The target is leucine--tRNA ligase from an Oscillospiraceae bacterium, possibly a single domain of the enzyme.

Target sequence: MTGKMACQNDWPSFDETKTAAATVEMAVQVGGKLKGTVILPADCDEETVKSAALKVEKVQKAAEGMQIVKTIYIKNRLINLIVKPQ

Starting nanobody, numbered sequentially along the chain: QVQLVESGGGLVQPGGSLRLSCAASGFTFSDYLMNWYRQVPGQGLEWVTSILDPENKFYADSVKGRFTVSRDNPKSTVSLQMNSLKPEDTGVYYCMANAVFEEDDGHWGQGTQVTVSS

Backbone model:
């Protein structure tokens, strides 16, 4: 019998009550306008969510000719890419 | 019917302070990300700051440490305290609201003029 600690995720310690991996749907915005959503594991870091957001087609279209000057990330709720013309 | 009305702009000397206010109506204020943008002469529209709640405030690098955003959800207002003002802060400041999960174009106020000059 192996112990229940065998999870390979990044938690060094944890609540033993194993739950199904939680996912959340987060809003993806460009300049405050909703362009899509991403579904990712809960508590992802900003860079992971930003990478997923940049793969959304409407985000890519909205960002054409634009530079990202700030990323507003609110964990488990939204990522908003603040842009200005290049 | 959504309305955003900015106030508090004016003429101030470099190093001075101003406090802008934005009164909102016609939507569930607490569900919106509130933003300040500015139109600086000779430049495009520039994002200044955003606030969802006291733990989620975001600032452009050019204003960080000088500007403080706050909101009062019961009064449906967002405020911008601007300290240590510089001539490059001169512009028209717009309040803007966008919903988190609704597709809309965002809601914009008419703007208030801030002039920093000797």
């Amino acid at each position: 019998m192996t112990g229940k600690m065998a999870c390979q995720n990044d938690w060094p310690s944890f609540d033993e009550t194993k739950t199904a991996a939680a996912t959340v749907e987060m809003a993806v915005q460009v300049g405050g306008k909703l362009k899509g959503t991403v579904i990712l594991p809960a508590d992802c870091d900003e860079e992971t969510v930003k990478s997923a957001a940049l793969k959304v087609e409407k985000v890519q279209k909205a960002a054409e000719g634009m530079q990202i000057v700030k990323t507003i990330y609110i964990k488990n709720r939204l990522i908003n890419l603040i842009v200005k013309p290049q | 019917q959504v309305q955003l009305v900015e106030s508090g702009g004016g003429l101030v000397q470099p190093g001075g302070s101003l406090r802008l206010s934005c009164a909102a109506s016609g939507f569930t204020f607490s569900d919106y990300l509130m933003n300040w943008y500015r139109q600086v002469p000779g430049q495009g529209l520039e994002w200044v700051t955003s606030i969802l709640d006291p733990e989620n405030k975001f600032y452009a690098d050019s204003v960080k440490g000088r500007f403080t955003v706050s909101r009062d959800n019961p009064k449906s207002t967002v405020s911008l305290q601007m300290n240590s003002l510089k001539p490059e802060d001169t512009g028209v400041y717009y309040c803007m609201a966008n919903a988190v999960f609704e597709e809309d174009d965002g809601h914009w106020g008419q703007g208030t003029q801030v002039t920093v000059s000797s």

All structures and effects described here come from computation, and none has been measured experimentally.

The F58L variant scores far below the starting design. Phe58, in the binder's CDR2, lies against the target's Ile72 and Ile74, and with leucine in its place the complex cannot be modelled reliably. The broad aromatic ring probably covers this hydrophobic strand surface better than leucine can.

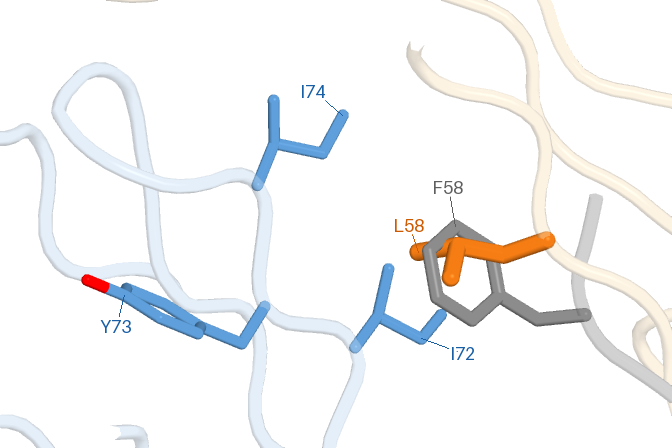
F58L near target Ile72, Tyr73 and Ile74, with the old side chain in gray, the new one in orange and target residues in blue. Dashes in these pictures mark polar contacts in a single prediction; the text counts only contacts that most of the models share.

E102K, in CDR3, improves the modelled interface and becomes the working design. Glutamate and lysine both only graze the target's Leu34, so direct contacts do not explain the benefit of reversing this charge.

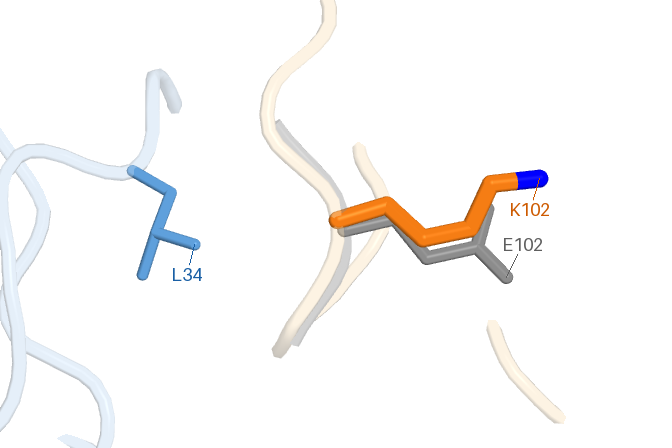
E102K beside target Leu34.

With F58Y, the modelled interaction gets weaker, and Phe58 stays. In the working design the phenylalanine touches target Ile72, Tyr73 and Ile74. Tyrosine keeps both isoleucine contacts and trades packing against Tyr73 for a hydrogen bond to its backbone. That bond may not repay the cost of fitting a hydroxyl into a largely nonpolar site.

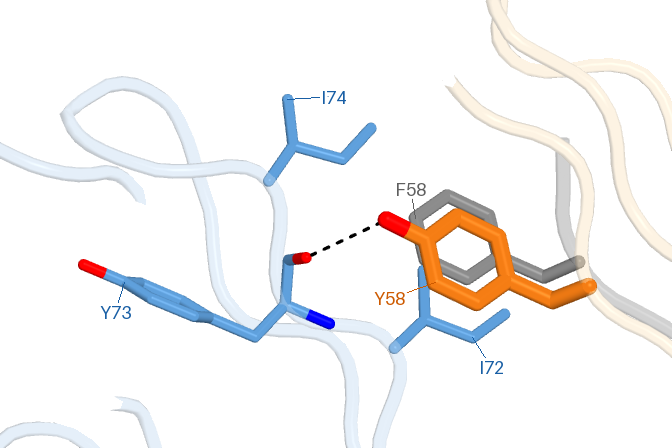
F58Y with target Ile72, Tyr73 and Ile74.

Y59T/V100E is a poorer predicted binder than the working design and is set aside. Position 59 in CDR2 makes only glancing contact with target Lys70 as either residue. In CDR3, Glu100 preserves the valine's backbone hydrogen bond to target Gln29 and its contact with Leu78, and adds packing and a salt bridge with Arg77. However, the binder's Glu103 loses its salt bridge to target Lys58 and settles against Leu34. The new ion pair may come at the expense of the old one, though neither mutation is tested alone.

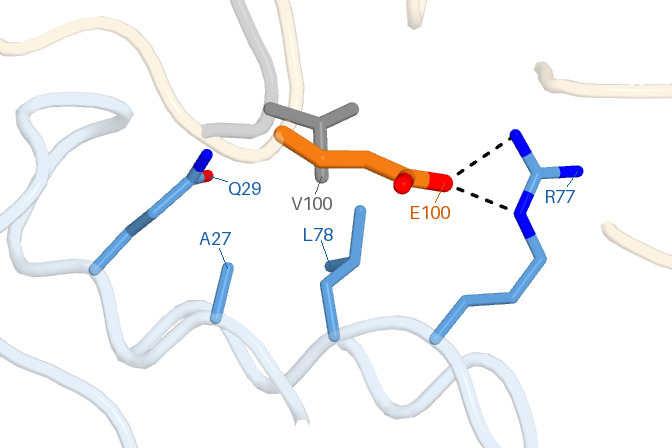
V100E among target Ala27, Gln29, Arg77 and Leu78.

L33I/L52P scores above the working design and replaces it. In CDR1, Leu33 brushes target Gln29, Ile74 and Asn80, while Ile33 brushes Gln29 and Leu78. In CDR2, proline takes over the leucine's contact with target Ile74, and elsewhere the binder's Val100 loses its packing against Leu78. These contacts offer no clear reason for the gain. Proline may stiffen CDR2 in a useful shape, but this variant cannot separate the two mutations.

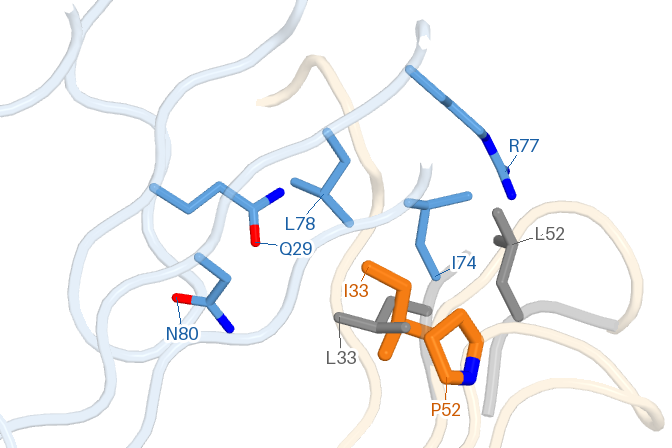
L52P and L33I with target Gln29, Ile74, Arg77, Leu78 and Asn80.

The CDR3 mutation D104N is predicted to be harmful and is not kept. Both side chains lie at the very edge of contact with target Lys33, and the binder's Val100 regains its packing against Leu78. The contacts do not account for the decline, although neutralizing the aspartate could remove a longer-range attraction to the lysine.

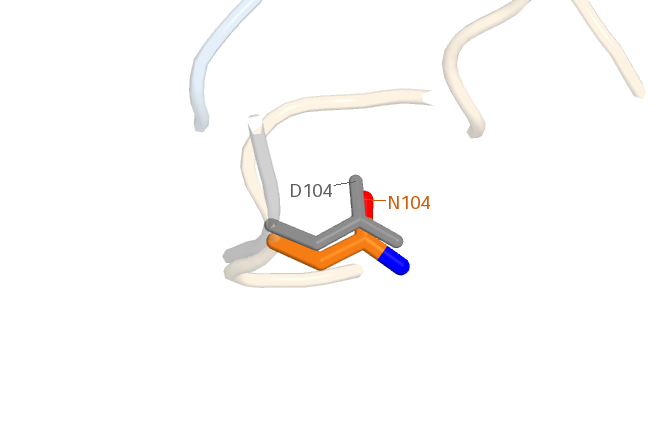
Close-up of D104N, with no target residue near enough to be drawn.

The modelled interface deteriorates with D105H, so Asp105 is retained. This CDR3 aspartate rests against target Lys33 and forms a salt bridge with it, whereas histidine has no consistent contact with the target. Losing the carboxylate that pairs with the lysine is the likely cause.

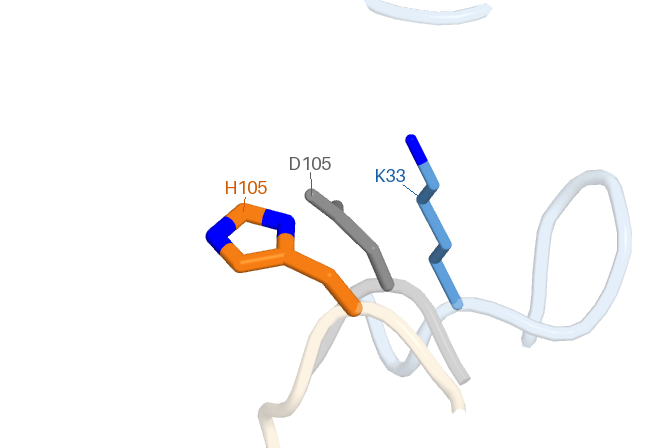
D105H and target Lys33.

A99P/F101I scores far below the working design and is dropped. Pro99 maintains the backbone hydrogen bond that Ala99 makes to target Gln29, and the binder's Val100 again reaches Leu78. The main change is at CDR3 position 101, where phenylalanine spreads across target Met26, Ala27 and Thr37, but isoleucine only skims Leu34. Loss of this aromatic packing is a plausible explanation, although proline could also strain the loop.

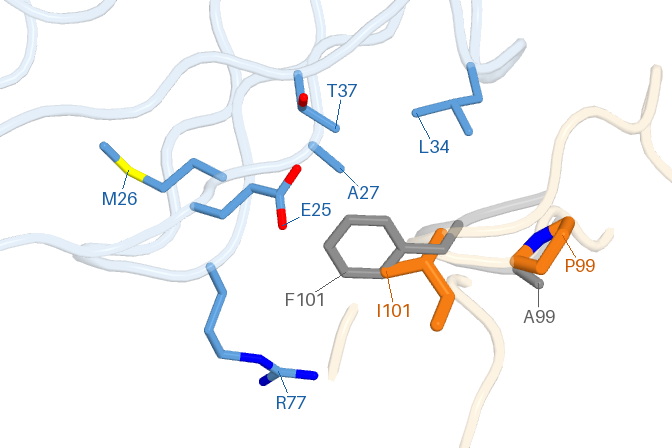
F101I and A99P with target Glu25, Met26, Ala27, Leu34, Thr37 and Arg77.

G106Y strengthens the modelled interaction and is carried forward in the working design. Gly106 in CDR3 has no lasting contact with the target, while tyrosine lies against target Lys33, and the binder's Val100 recovers its contact with Leu78. An aromatic ring suits both the long hydrocarbon stem and the charged tip of a lysine, so the added surface probably contributes to the gain.

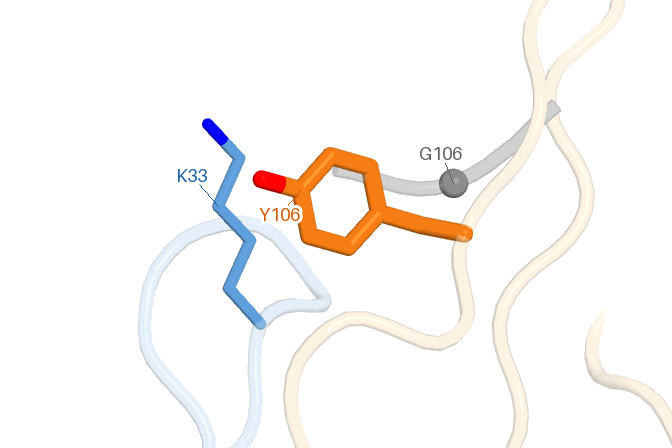
G106Y next to target Lys33.

The reversion I33L is predicted to be harmless but brings no benefit, and Ile33 remains. In this background either side chain sits against target Leu78. Their equivalence suggests that the earlier gain from L33I/L52P owes more to the proline.

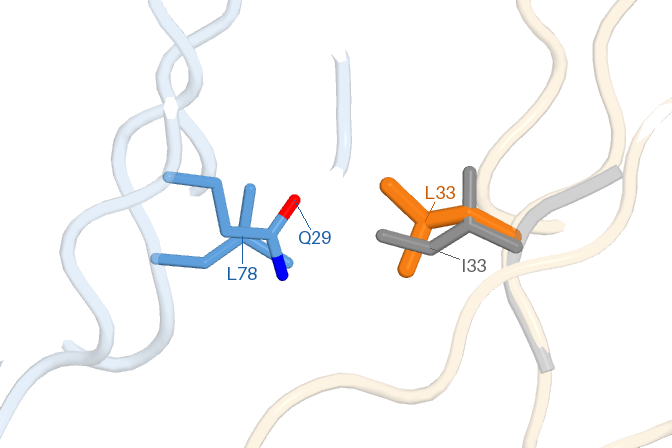
I33L with target Gln29 and Leu78.

M96K/F101V is a much poorer predicted binder, and the working design is unchanged. Met96, at the base of CDR3, lightly touches target Gly31, while Phe101 now covers Glu25, Met26, Ala27 and Thr37. The variant yields no dependable binding arrangement, so its contacts cannot be read. Valine is probably too small to replace the ring, but the charge introduced at position 96 may also be disruptive.

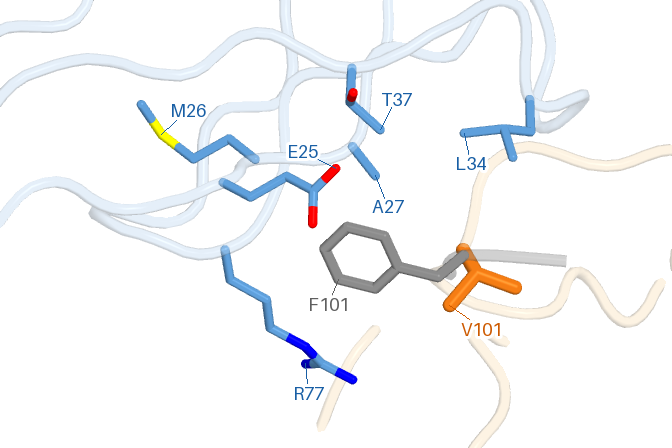
F101V, overlaid on the working design's pose, with target Glu25, Met26, Ala27, Leu34, Thr37 and Arg77.

I33L/D53N scores about level with the working design and is not adopted. Leu33 again matches the isoleucine's contact with target Leu78. In CDR2, Asp53 forms a salt bridge with target Arg77, and asparagine gives this up without finding a steady partner. Since I33L alone is neutral, the salt bridge appears to add little, perhaps because it is exposed to solvent.

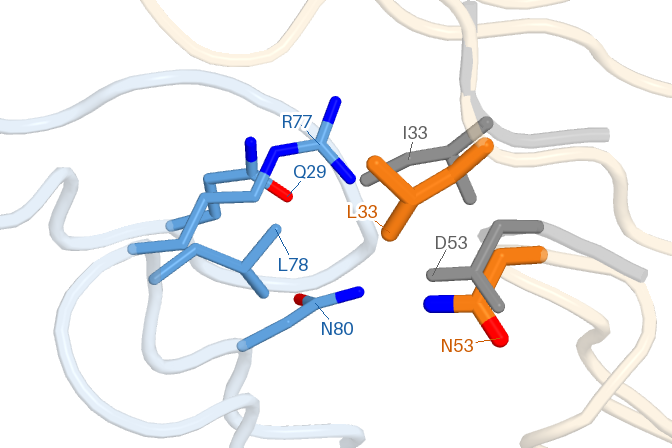
I33L and D53N with target Gln29, Arg77, Leu78 and Asn80.

P52Y leaves the modelled interface essentially as good as before, and Pro52 is kept. Tyrosine preserves the contact with target Ile74 and adds a hydrogen bond to Arg77. The position evidently has room for a larger ring, and the new bond may offset any rigidity lost with the proline.

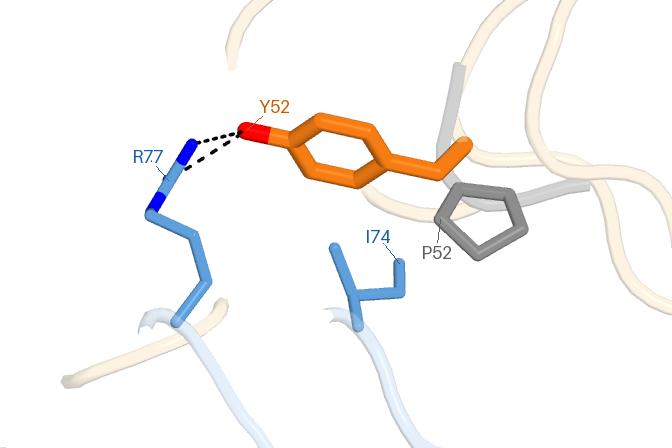
P52Y with target Ile74 and Arg77.

With N98K/F101W the score falls far below that of the working design, and both mutations are discarded. Asn98 in CDR3 hydrogen-bonds to target Gln29 and to the backbone of Gly32, against which it also nestles. The variant cannot be placed on the target with confidence. Lysine is unlikely to reproduce the amide's short-range bonds, and tryptophan may be too bulky for the Phe101 site around target Met26 and Ala27. Either or both could be responsible.

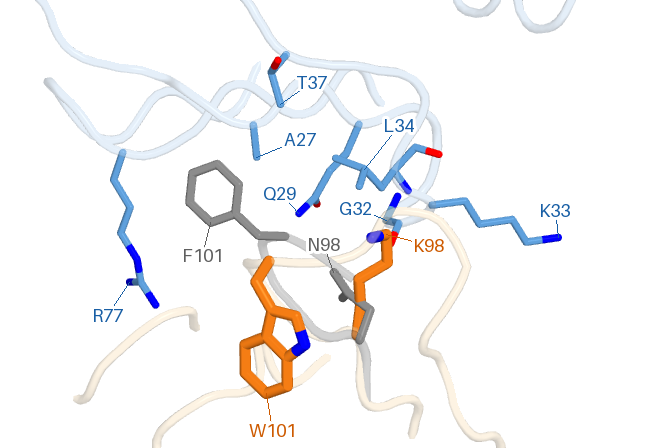
F101W and N98K, overlaid on the working design's pose, with target Ala27, Gln29, Gly32, Lys33, Leu34, Thr37 and Arg77.

F58I weakens the modelled interaction and is not retained. Isoleucine still touches target Ile72 but no longer reaches Ile74, and a new salt bridge between the binder's Asp61 and target Lys70 does not compensate. Together with the leucine and tyrosine results, this suggests that the site prefers a flat, wholly nonpolar ring spanning both isoleucines.

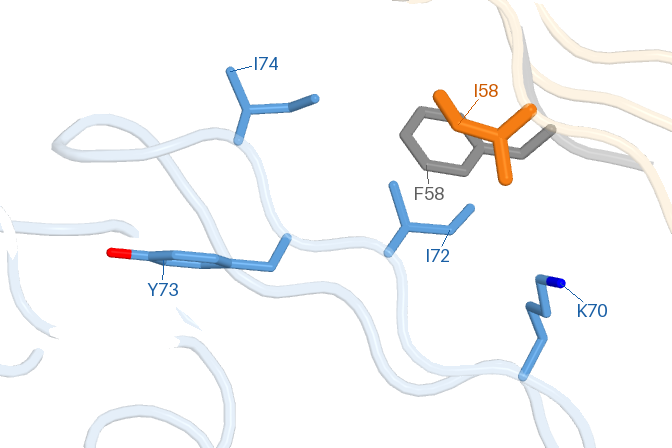
F58I with target Lys70, Ile72, Tyr73 and Ile74.

F101Y/K102W is predicted to be very harmful, so the working design stands. Tyr101 forms hydrogen bonds to the backbones of target Glu25 and Arg77, but its packing shrinks to Ala27, leaving Glu25, Met26 and Thr37 uncovered. Trp102, like the lysine, only grazes target Leu34. The hydroxyl may pull the ring out of its favored position, although removing the previously beneficial Lys102 could contribute too.

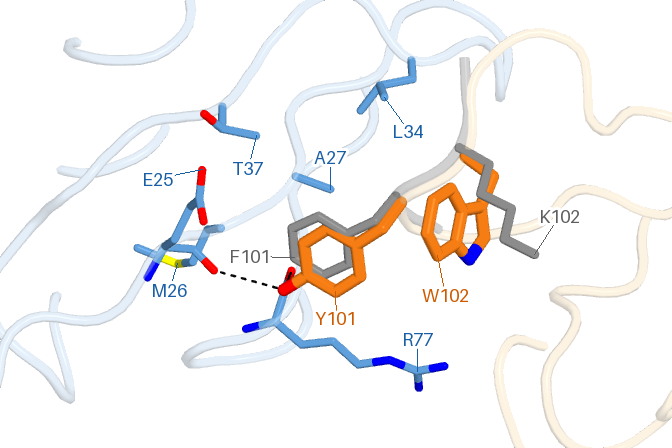
F101Y and K102W with target Glu25, Met26, Ala27, Leu34, Thr37 and Arg77.

The best design overall carries L33I/L52P/E102K/G106Y. It scores far above the starting nanobody, and its interface is predicted with confidence.

Final sequence: QVQLVESGGGLVQPGGSLRLSCAASGFTFSDYIMNWYRQVPGQGLEWVTSIPDPENKFYADSVKGRFTVSRDNPKSTVSLQMNSLKPEDTGVYYCMANAVFKEDDYHWGQGTQVTVSS

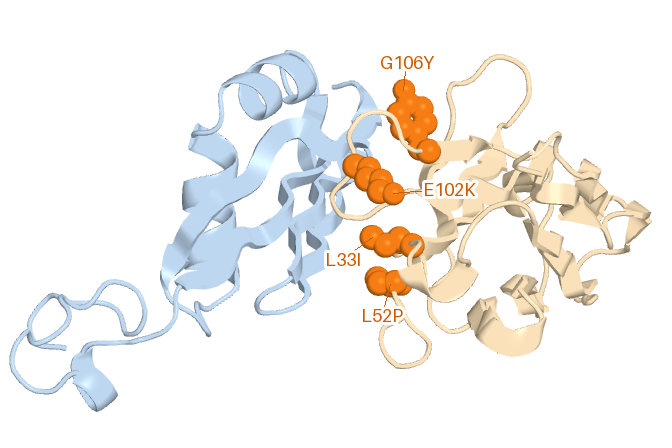
The final complex, with the target in pale blue, the binder in pale orange and the side chains that differ from the start as orange spheres.

The predictions favor a binder that covers two patches of the target's strands with nonpolar rings. At target Ile72 and Ile74, the binder's Phe58 outperforms leucine, isoleucine and tyrosine. It is flanked by Pro52 and Asn56 on Ile74 and by the framework residue Trp47 on Lys70, Ile72 and Ile82. At target Glu25, Met26, Ala27 and Thr37, Phe101 appears equally important: every variant replacing it scores far lower, though each also carries a second mutation. Between these patches, the binder's Asn98 and the backbones of Ala99 and Val100 hydrogen-bond to target Gln29, while Val100 and either isoleucine or leucine at position 33 meet Leu78.

Along the rest of CDR3, the predictions favor lysine over glutamate at 102, aspartate at 104 and 105, and tyrosine at 106 against target Lys33, with Glu103 paired to target Lys58. There is more latitude at binder position 52, which accepts proline or tyrosine, and at 53, which accepts aspartate or asparagine. The models argue against replacing either phenylalanine, removing the acidic side chains near target Lys33, or giving up established contacts for a new polar bond. No variant that adds a hydrogen bond or salt bridge to target Arg77 is a better predicted binder.